Mutations in an antibody Fv against a carrier domain-containing protein

The target is a carrier domain-containing protein from Actinomycetes: MGTTTDPRSRIAALVSEATGGEVSAVDVLGGGSLMALGVDSLGLLRLVDALELEYGVEVELTAPGQRLDTVDDLVAIVARG

The starting Fv, numbered sequentially along each chain, is: VH: QVQLQESGPGLVKPSETLSLTCTVSGFSVHFYIWHWVRQAPGKGLEWLGVIINIDDAHYNTPFTSRLTISVDTSKNQFSLKLSSVTAADTAVYYCARQFQATFDHWGQGTLVTVSS VL: EIVLTQSPDFQSVTPKEKVTITCRASQSVDIWFHWYQQKPDQSPKLLIKHTSESASGIPSRFSGSGSGTDFTLTINSLEAEDAATYYCQQRESVFLTFGQGTKLEIK

Folding the sequences together gives this model.
Amino acid sequence: MGTTTDPRSRIAALVSEATGGEVSAVDVLGGGSLMALGVDSLGLLRLVDALELEYGVEVELTAPGQRLDTVDDLVAIVARG
Amino acid sequence: QVQLQESGPGLVKPSETLSLTCTVSGFSVHFYIWHWVRQAPGKGLEWLGVIINIDDAHYNTPFTSRLTISVDTSKNQFSLKLSSVTAADTAVYYCARQFQATFDHWGQGTLVTVSS
Amino acid sequence: EIVLTQSPDFQSVTPKEKVTITCRASQSVDIWFHWYQQKPDQSPKLLIKHTSESASGIPSRFSGSGSGTDFTLTINSLEAEDAATYYCQQRESVFLTFGQGTKLEIK
Repeated sequence: MGTTTDPRSRIAALVSEATGGEVSAVDVLGGGSLMALGVDSLGLLRLVDALELEYGVEVELTAPGQRLDTVDDLVAIVARG
Repeated sequence: QVQLQESGPGLVKPSETLSLTCTVSGFSVHFYIWHWVRQAPGKGLEWLGVIINIDDAHYNTPFTSRLTISVDTSKNQFSLKLSSVTAADTAVYYCARQFQATFDHWGQGTLVTVSS
Repeated sequence: EIVLTQSPDFQSVTPKEKVTITCRASQSVDIWFHWYQQKPDQSPKLLIKHTSESASGIPSRFSGSGSGTDFTLTINSLEAEDAATYYCQQRESVFLTFGQGTKLEIK
């Protein structure tokens, strides 16, 4: 799979990679809860690292008005930063 | 701009609980990932644990039964409690912020001595 | 637990020399490997992140390299201010570890 320019698709891939592939990018793109899909504390830590490195943002985990539960929440965080 | 400052008693008696706070300035404590690290006199750095979210703490294996890391958002602080201390727990204690898998901000450190 | 073993523990060094510090991991490390400098009575300071990338404001004489289990910090032309203790760090998972430290002193 080559590089994608679509942030939503790229972030879904980063989620899958953070879980070692245990959670598929396709399932992430479905927009469901990342925790319900199986992203655990280790996956979340690796995802934060990947997002911060790739997009140069500081990821805010519990910011007011923010929910870190779906791929679209992650897209919003990256877009703000 | 971001500043971290450890505070707490410098002297703790054996078998009691060591309690420290890290006061965070410039950022809201509940937004980020925070760590505690210590350094016994003349020794190297020892990672104690992390708090990923307000209530998602993980501890280094030797400390899982004795260590609690917590957040107080009203005071913009996070804290360490280490129970049943012995002389081996004498160390400089540091708080640190994680960014890009590194510790980019450290407190100045506070010496805690465990002695009768 | 991934154990990081640094070598040497201590080295007496002369200004202008090239100094090499190594760090061996007990298991392959796939994500993040970093170096910190700690001067006496100071907090540690990030030197090299992600194996080979210098942290902001770090002099170019510091460089890092390595992969898998073997990592190296190099000081290409030592200055007196580089007398300090150096620590490697890895973060394979939530559980991270530091090496035991390498102390450099000026002869």

All structures and binding effects here come from computation, not from measurement.

Problem. Does VH V29R weaken or strengthen the binder's grip on the target?

Solution. It strengthens the predicted grip, and this variant becomes the running best. The valine, in CDR-H1, has no lasting contact with the target, whereas arginine lies against target E60 and forms a salt bridge with it. A long, positive side chain reaching an acidic one is the likely source of the gain.

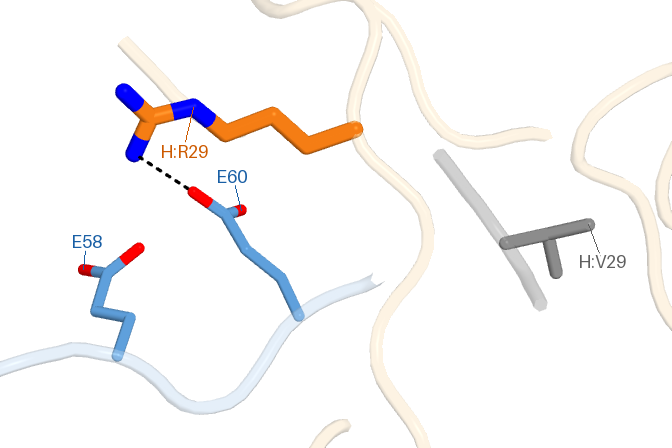
VH V29R near target E58 and E60, with the old binder laid onto the new pose, the old side chain gray, the new one orange and target residues blue. Here and below, any dashes link polar atoms that lie close in one sampled model; the text follows the consensus of the predictions, so the two can differ.

Problem. Would VH H30G make the binder better?

Solution. Probably not; it looks unchanged, and the histidine stays. VH H30 rests against target L61, and their backbones share a hydrogen bond. Glycine instead bonds through its backbone to target E60, while VH F31 takes over the bond to target L61. The loop's main chain seems able to compensate.

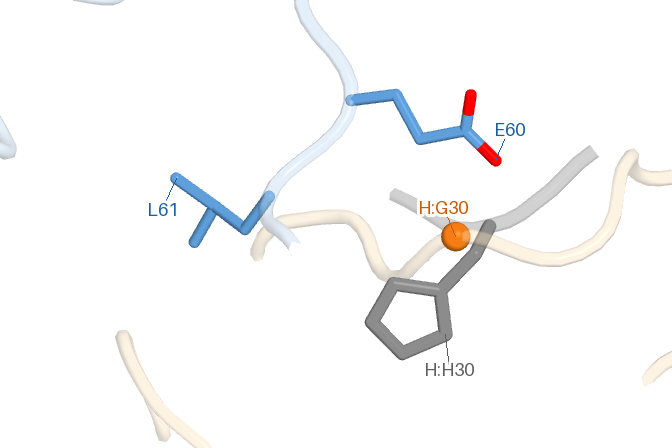
VH H30G beside target E60 and L61.

Problem. How would you rate VL S93W as a change to binding?

Solution. Harmful, the prediction says. The serine in CDR-L3 only grazes target L42 and L45. Tryptophan leans on target R46, but VH H30 loses its hold on target L61 and VH Y32 leaves target V59. Accommodating the bulky ring may cost more across the interface than the new contacts return.

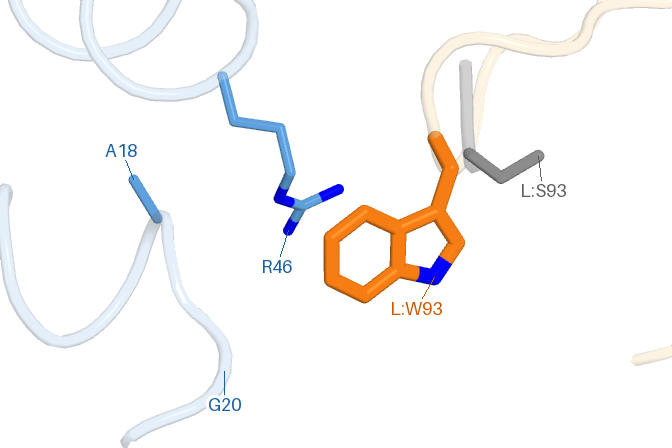
VL S93W with target A18, G20 and R46, the old binder overlaid on the new pose.

Problem. Does VH D55L help or hurt?

Solution. It hurts predicted binding. The aspartate in CDR-H2 forms a salt bridge with target R67. Leucine, similar in size but uncharged, finds no stable partner, and the binder shifts on the target. The charge pair probably helps to fix this loop in place.

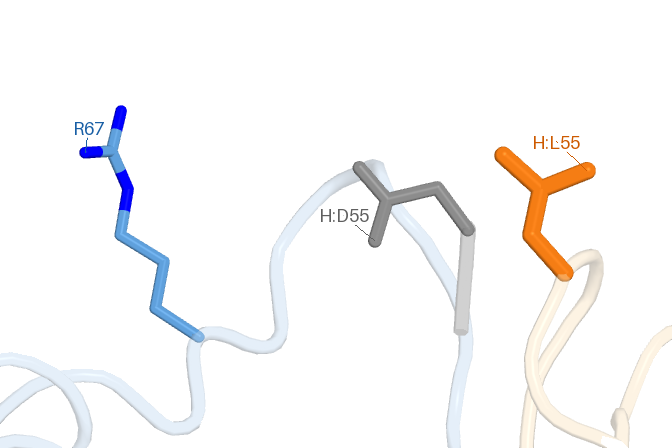
VH D55L beside target R67.

Problem. Is VL R91K likely to strengthen binding?

Solution. No, it is predicted to weaken it. Both side chains form a salt bridge with target D49, but only arginine also lies against target L45. VH I52 and N53 lose touch with target L44 as well. Keeping the charge is apparently not enough when the surrounding packing loosens.

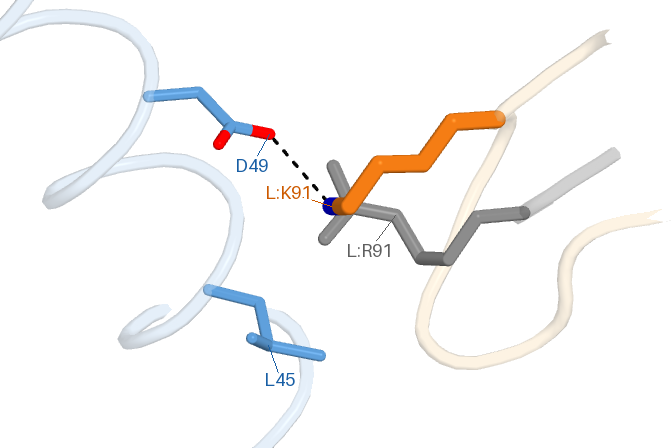
VL R91K with target L45 and D49.

Problem. The claim is that VH H58G gives a better binder than the running best. Agree or disagree?

Solution. Disagree; it is expected to bind worse. The histidine sits against target S41 and hydrogen-bonds to it, while glycine merely brushes target S41 and L42. The pose moves, and although the backbone of VH A57 picks up a bond to target S41, that seems a poor substitute for a ring offering both shape and polarity.

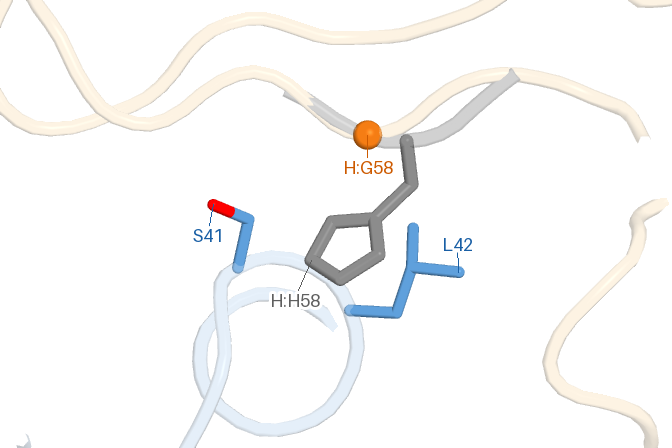
VH H58G near target S41 and L42, the old binder overlaid on the new pose.

Problem. Can you tell whether VH N53V loosens or tightens the grip?

Solution. It loosens the modelled grip. Asparagine touches target L44 and R67 and hydrogen-bonds to the backbone of target L68. Valine holds none of these, and the binder settles differently. Its side chain cannot hydrogen-bond, which suggests that the amide matters even among these leucines.

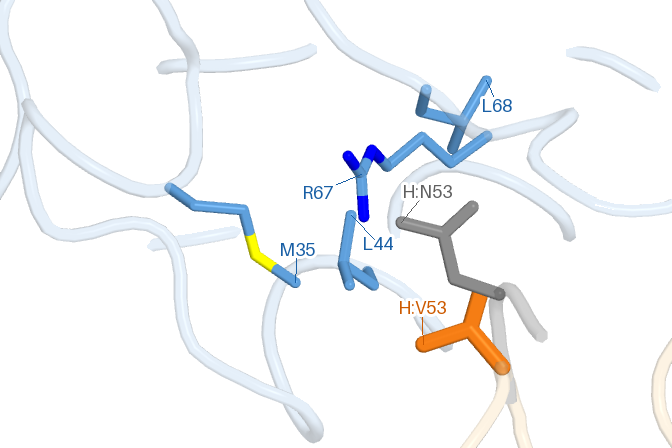
VH N53V among target M35, L44, R67 and L68.

Problem. Would VH F99G improve the binder?

Solution. Probably not; its predicted binding is far worse. The phenylalanine in CDR-H3 lies across target E52 and E58, whose side chains offer carbon surface as well as charge. Glycine keeps only a faint touch on target E52, and CDR-H1 loses contacts with target L61 and L68. The ring plausibly steadies more than its own patch.

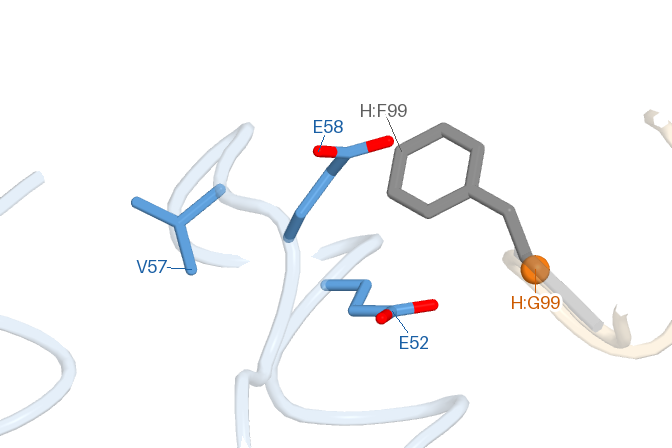
VH F99G with target E52, V57 and E58.

Problem. How does VH F99K rate as a modification?

Solution. Most likely harmful, by the computation. Lysine stays against target E58 and adds a salt bridge to it, but gives up target E52, and VH Q100 slips off target L53. The penalty is smaller than with glycine, so a long side chain may recover part of what the broad ring provides, though even a complementary charge does not match it.

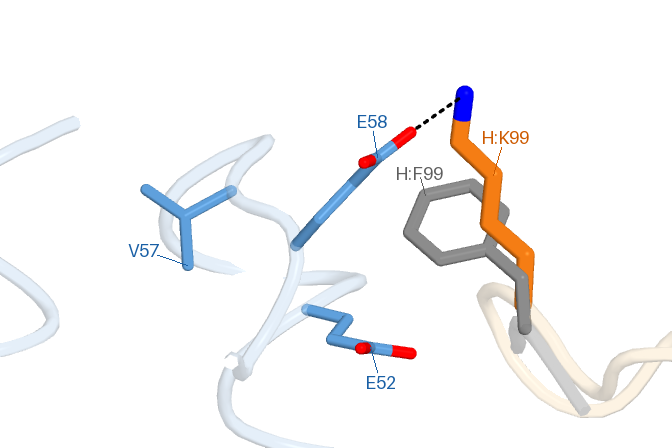
VH F99K with target E52, V57 and E58.

Problem. Does VH Y32I help or hurt?

Solution. It helps predicted binding greatly, and joins VH V29R in the running best. Tyrosine touches target V59, E60, L61, R67 and L68. Isoleucine keeps the hydrophobic members, V59, L61 and L68, and drops the charged ones. A compact aliphatic side chain presumably fits this greasy patch better than a large ring with a hydroxyl. Touching more residues need not mean fitting better.

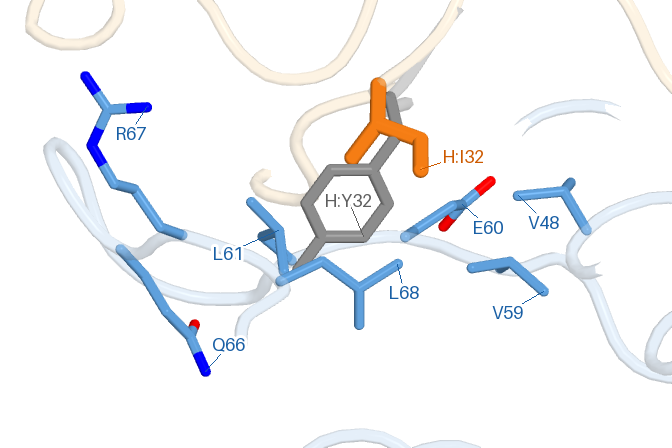
VH Y32I among target V48, V59, E60, L61, Q66, R67 and L68.

Problem. Is VL S93R likely to strengthen binding?

Solution. No, it is predicted to be neutral, so serine stays. Serine skims target L42 and L45, and arginine only skims L42. Neighbouring VL E92 gains a salt bridge with target R46, to no evident benefit. Taken with the tryptophan variant, this suggests that extra size earns nothing here.

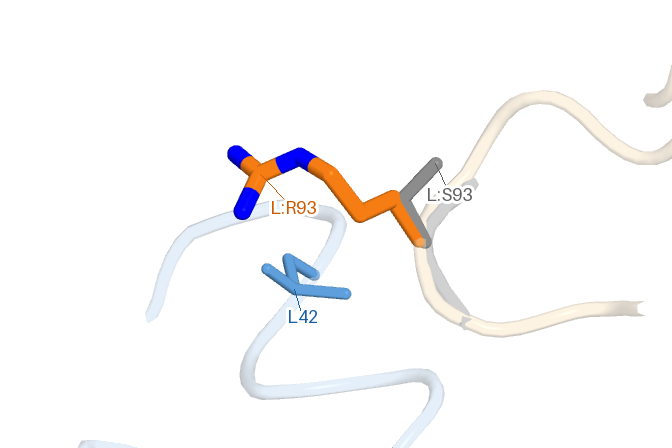
VL S93R beside target L42.

Problem. Suppose someone claims that the VL R91S variant outdoes the running best. Agree or disagree?

Solution. Agree; it is computed to bind better, and the mutation is carried forward. The salt bridge to target D49 goes, and the serine's backbone hydrogen-bonds to target R46. Elsewhere, VH I54 meets target L61 and Q66 and VH T73 meets target G65, though some contacts lapse, including VL W32 with target L53. A small residue may let the whole Fv seat more comfortably.

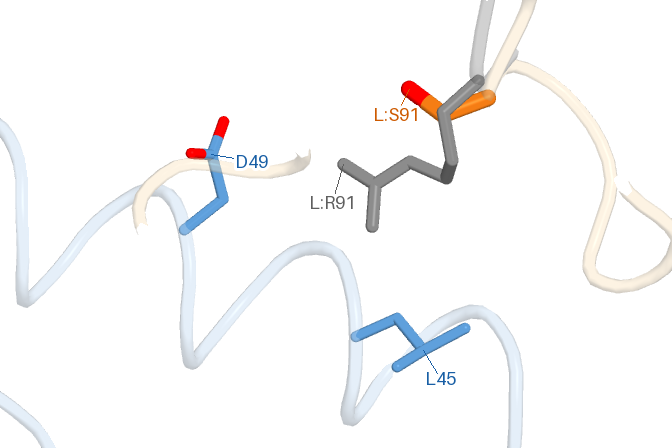
VL R91S with target L45 and D49.

Problem. Does VH I32V weaken or strengthen the binder's hold?

Solution. Neither; the predicted hold is essentially unchanged, and isoleucine is kept. In the running best, isoleucine now rests only on target V59. Valine touches target V59, L61 and L68, while VH I54 parts from target Q66. Either branched aliphatic side chain appears to serve.

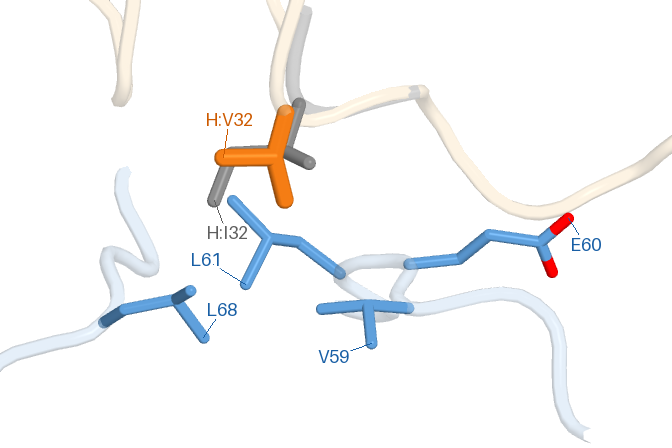
VH I32V with target V59, E60, L61 and L68.

Problem. Would VL S91M make the binder better?

Solution. Probably not; it looks far worse in the prediction. The backbone bond to target R46 disappears, and methionine finds no lasting contact of its own. VH N53 and I54 also come away from target R67 and Q66, respectively. Methionine has the same backbone groups as serine, so the loss probably reflects a longer side chain disturbing how the loop sits.

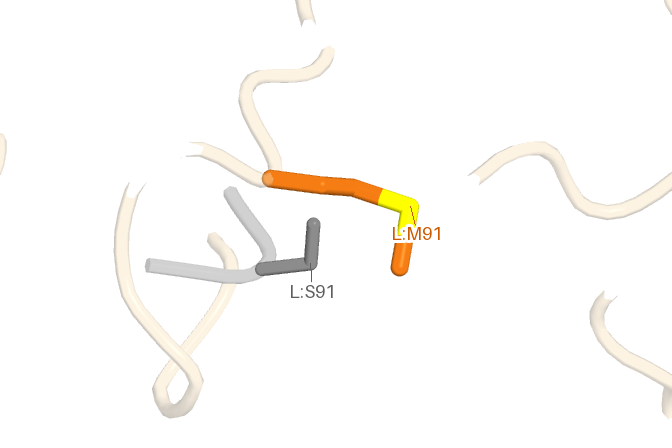
VL S91M, with no target residue near enough to be drawn.

Problem. How would you rate VH R97L?

Solution. Harmful to predicted binding, most likely. Arginine in CDR-H3 forms a salt bridge with target E58, and the shorter, neutral leucine does not engage the target. No other contact changes, which points fairly directly to the lost charge pair.

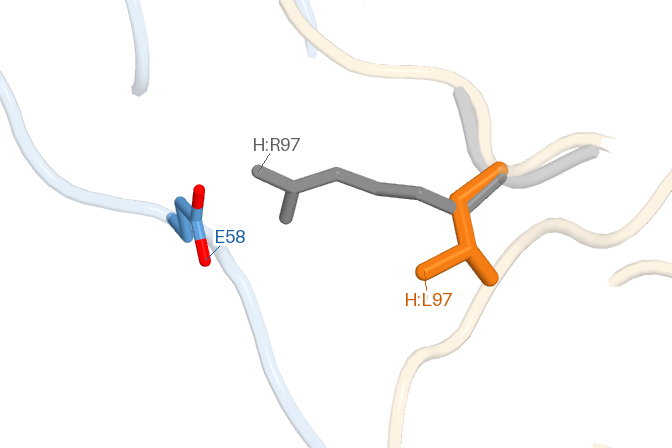
VH R97L beside target E58.

Problem. Does VL S91K help or hurt?

Solution. It hurts modelled binding badly. Lysine restores the salt bridge to target D49 but forfeits the backbone bond to target R46. VH R29 loses its salt bridge with target E60, and CDR-H2 loses packing against target Q66 and R67. As with methionine, length here seems to unsettle distant contacts, and the local charge pair does not repay that.

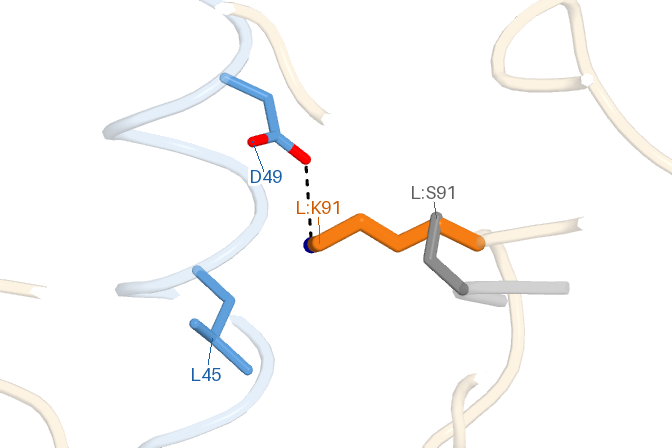
VL S91K with target L45 and D49.

Problem. Is VH I33Y likely to strengthen binding?

Solution. No, it is predicted to weaken it greatly. Tyrosine meets target L45 and V48 just as isoleucine does, so its own partners do not explain the drop. However, VH I52 and N53 leave target L44, and VH I54 leaves target L61. The larger ring may prop CDR-H2 away from the surface.

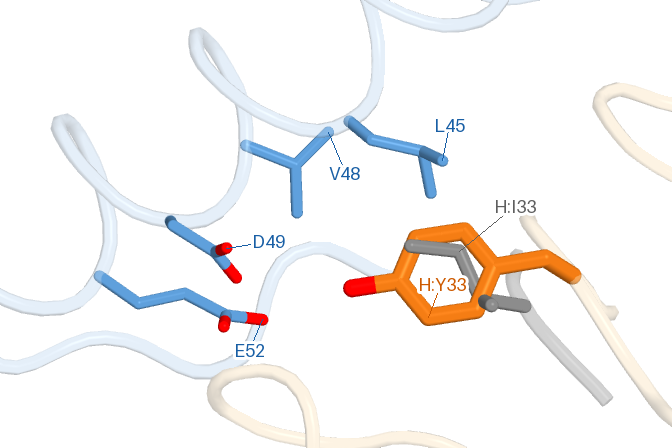
VH I33Y with target L45, V48, D49 and E52.

The best design overall is VH V29R + VH Y32I + VL R91S, confidently modelled and predicted to bind far better than the start: VH: QVQLQESGPGLVKPSETLSLTCTVSGFSRHFIIWHWVRQAPGKGLEWLGVIINIDDAHYNTPFTSRLTISVDTSKNQFSLKLSSVTAADTAVYYCARQFQATFDHWGQGTLVTVSS VL: EIVLTQSPDFQSVTPKEKVTITCRASQSVDIWFHWYQQKPDQSPKLLIKHTSESASGIPSRFSGSGSGTDFTLTINSLEAEDAATYYCQQSESVFLTFGQGTKLEIK

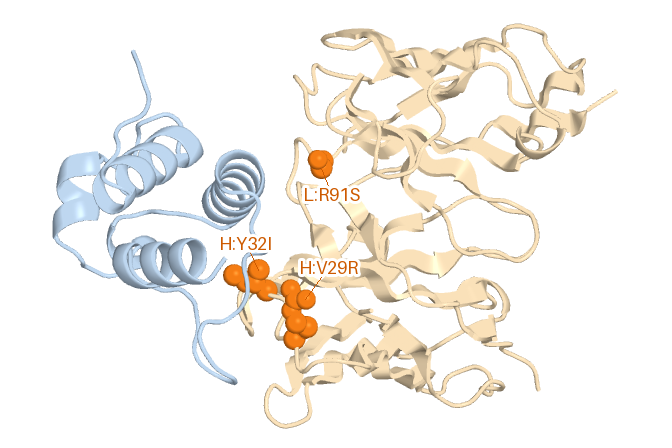
The whole final complex, with the target pale blue, the binder pale orange and the side chains that differ from the start as orange spheres.

What, then, does this target want? The predictions favor compact aliphatic side chains on its hydrophobic surface: isoleucine or valine at VH 32, by target V59, and isoleucine at VH 33, on target L45 and V48. Around these they favor matched charges, with VH R29 facing target E58 and E60, VH R97 facing target E58, and VH D55 facing target R67. They also favor keeping the ring of VH F99 over target E52 and E58, and the hydrogen bonds from VH N53 to the target L68 backbone and from VH H58 to target S41.

At VL 91 they prefer a small serine, even at the price of a salt bridge. Glycine at VH 30 and arginine at VL 93 are tolerated without gain. The predictions argue against tyrosine at VH 32 or 33, tryptophan at VL 93, long side chains at VL 91, and stripping CDR-H2 or CDR-H3 of the polar groups and rings that meet the target.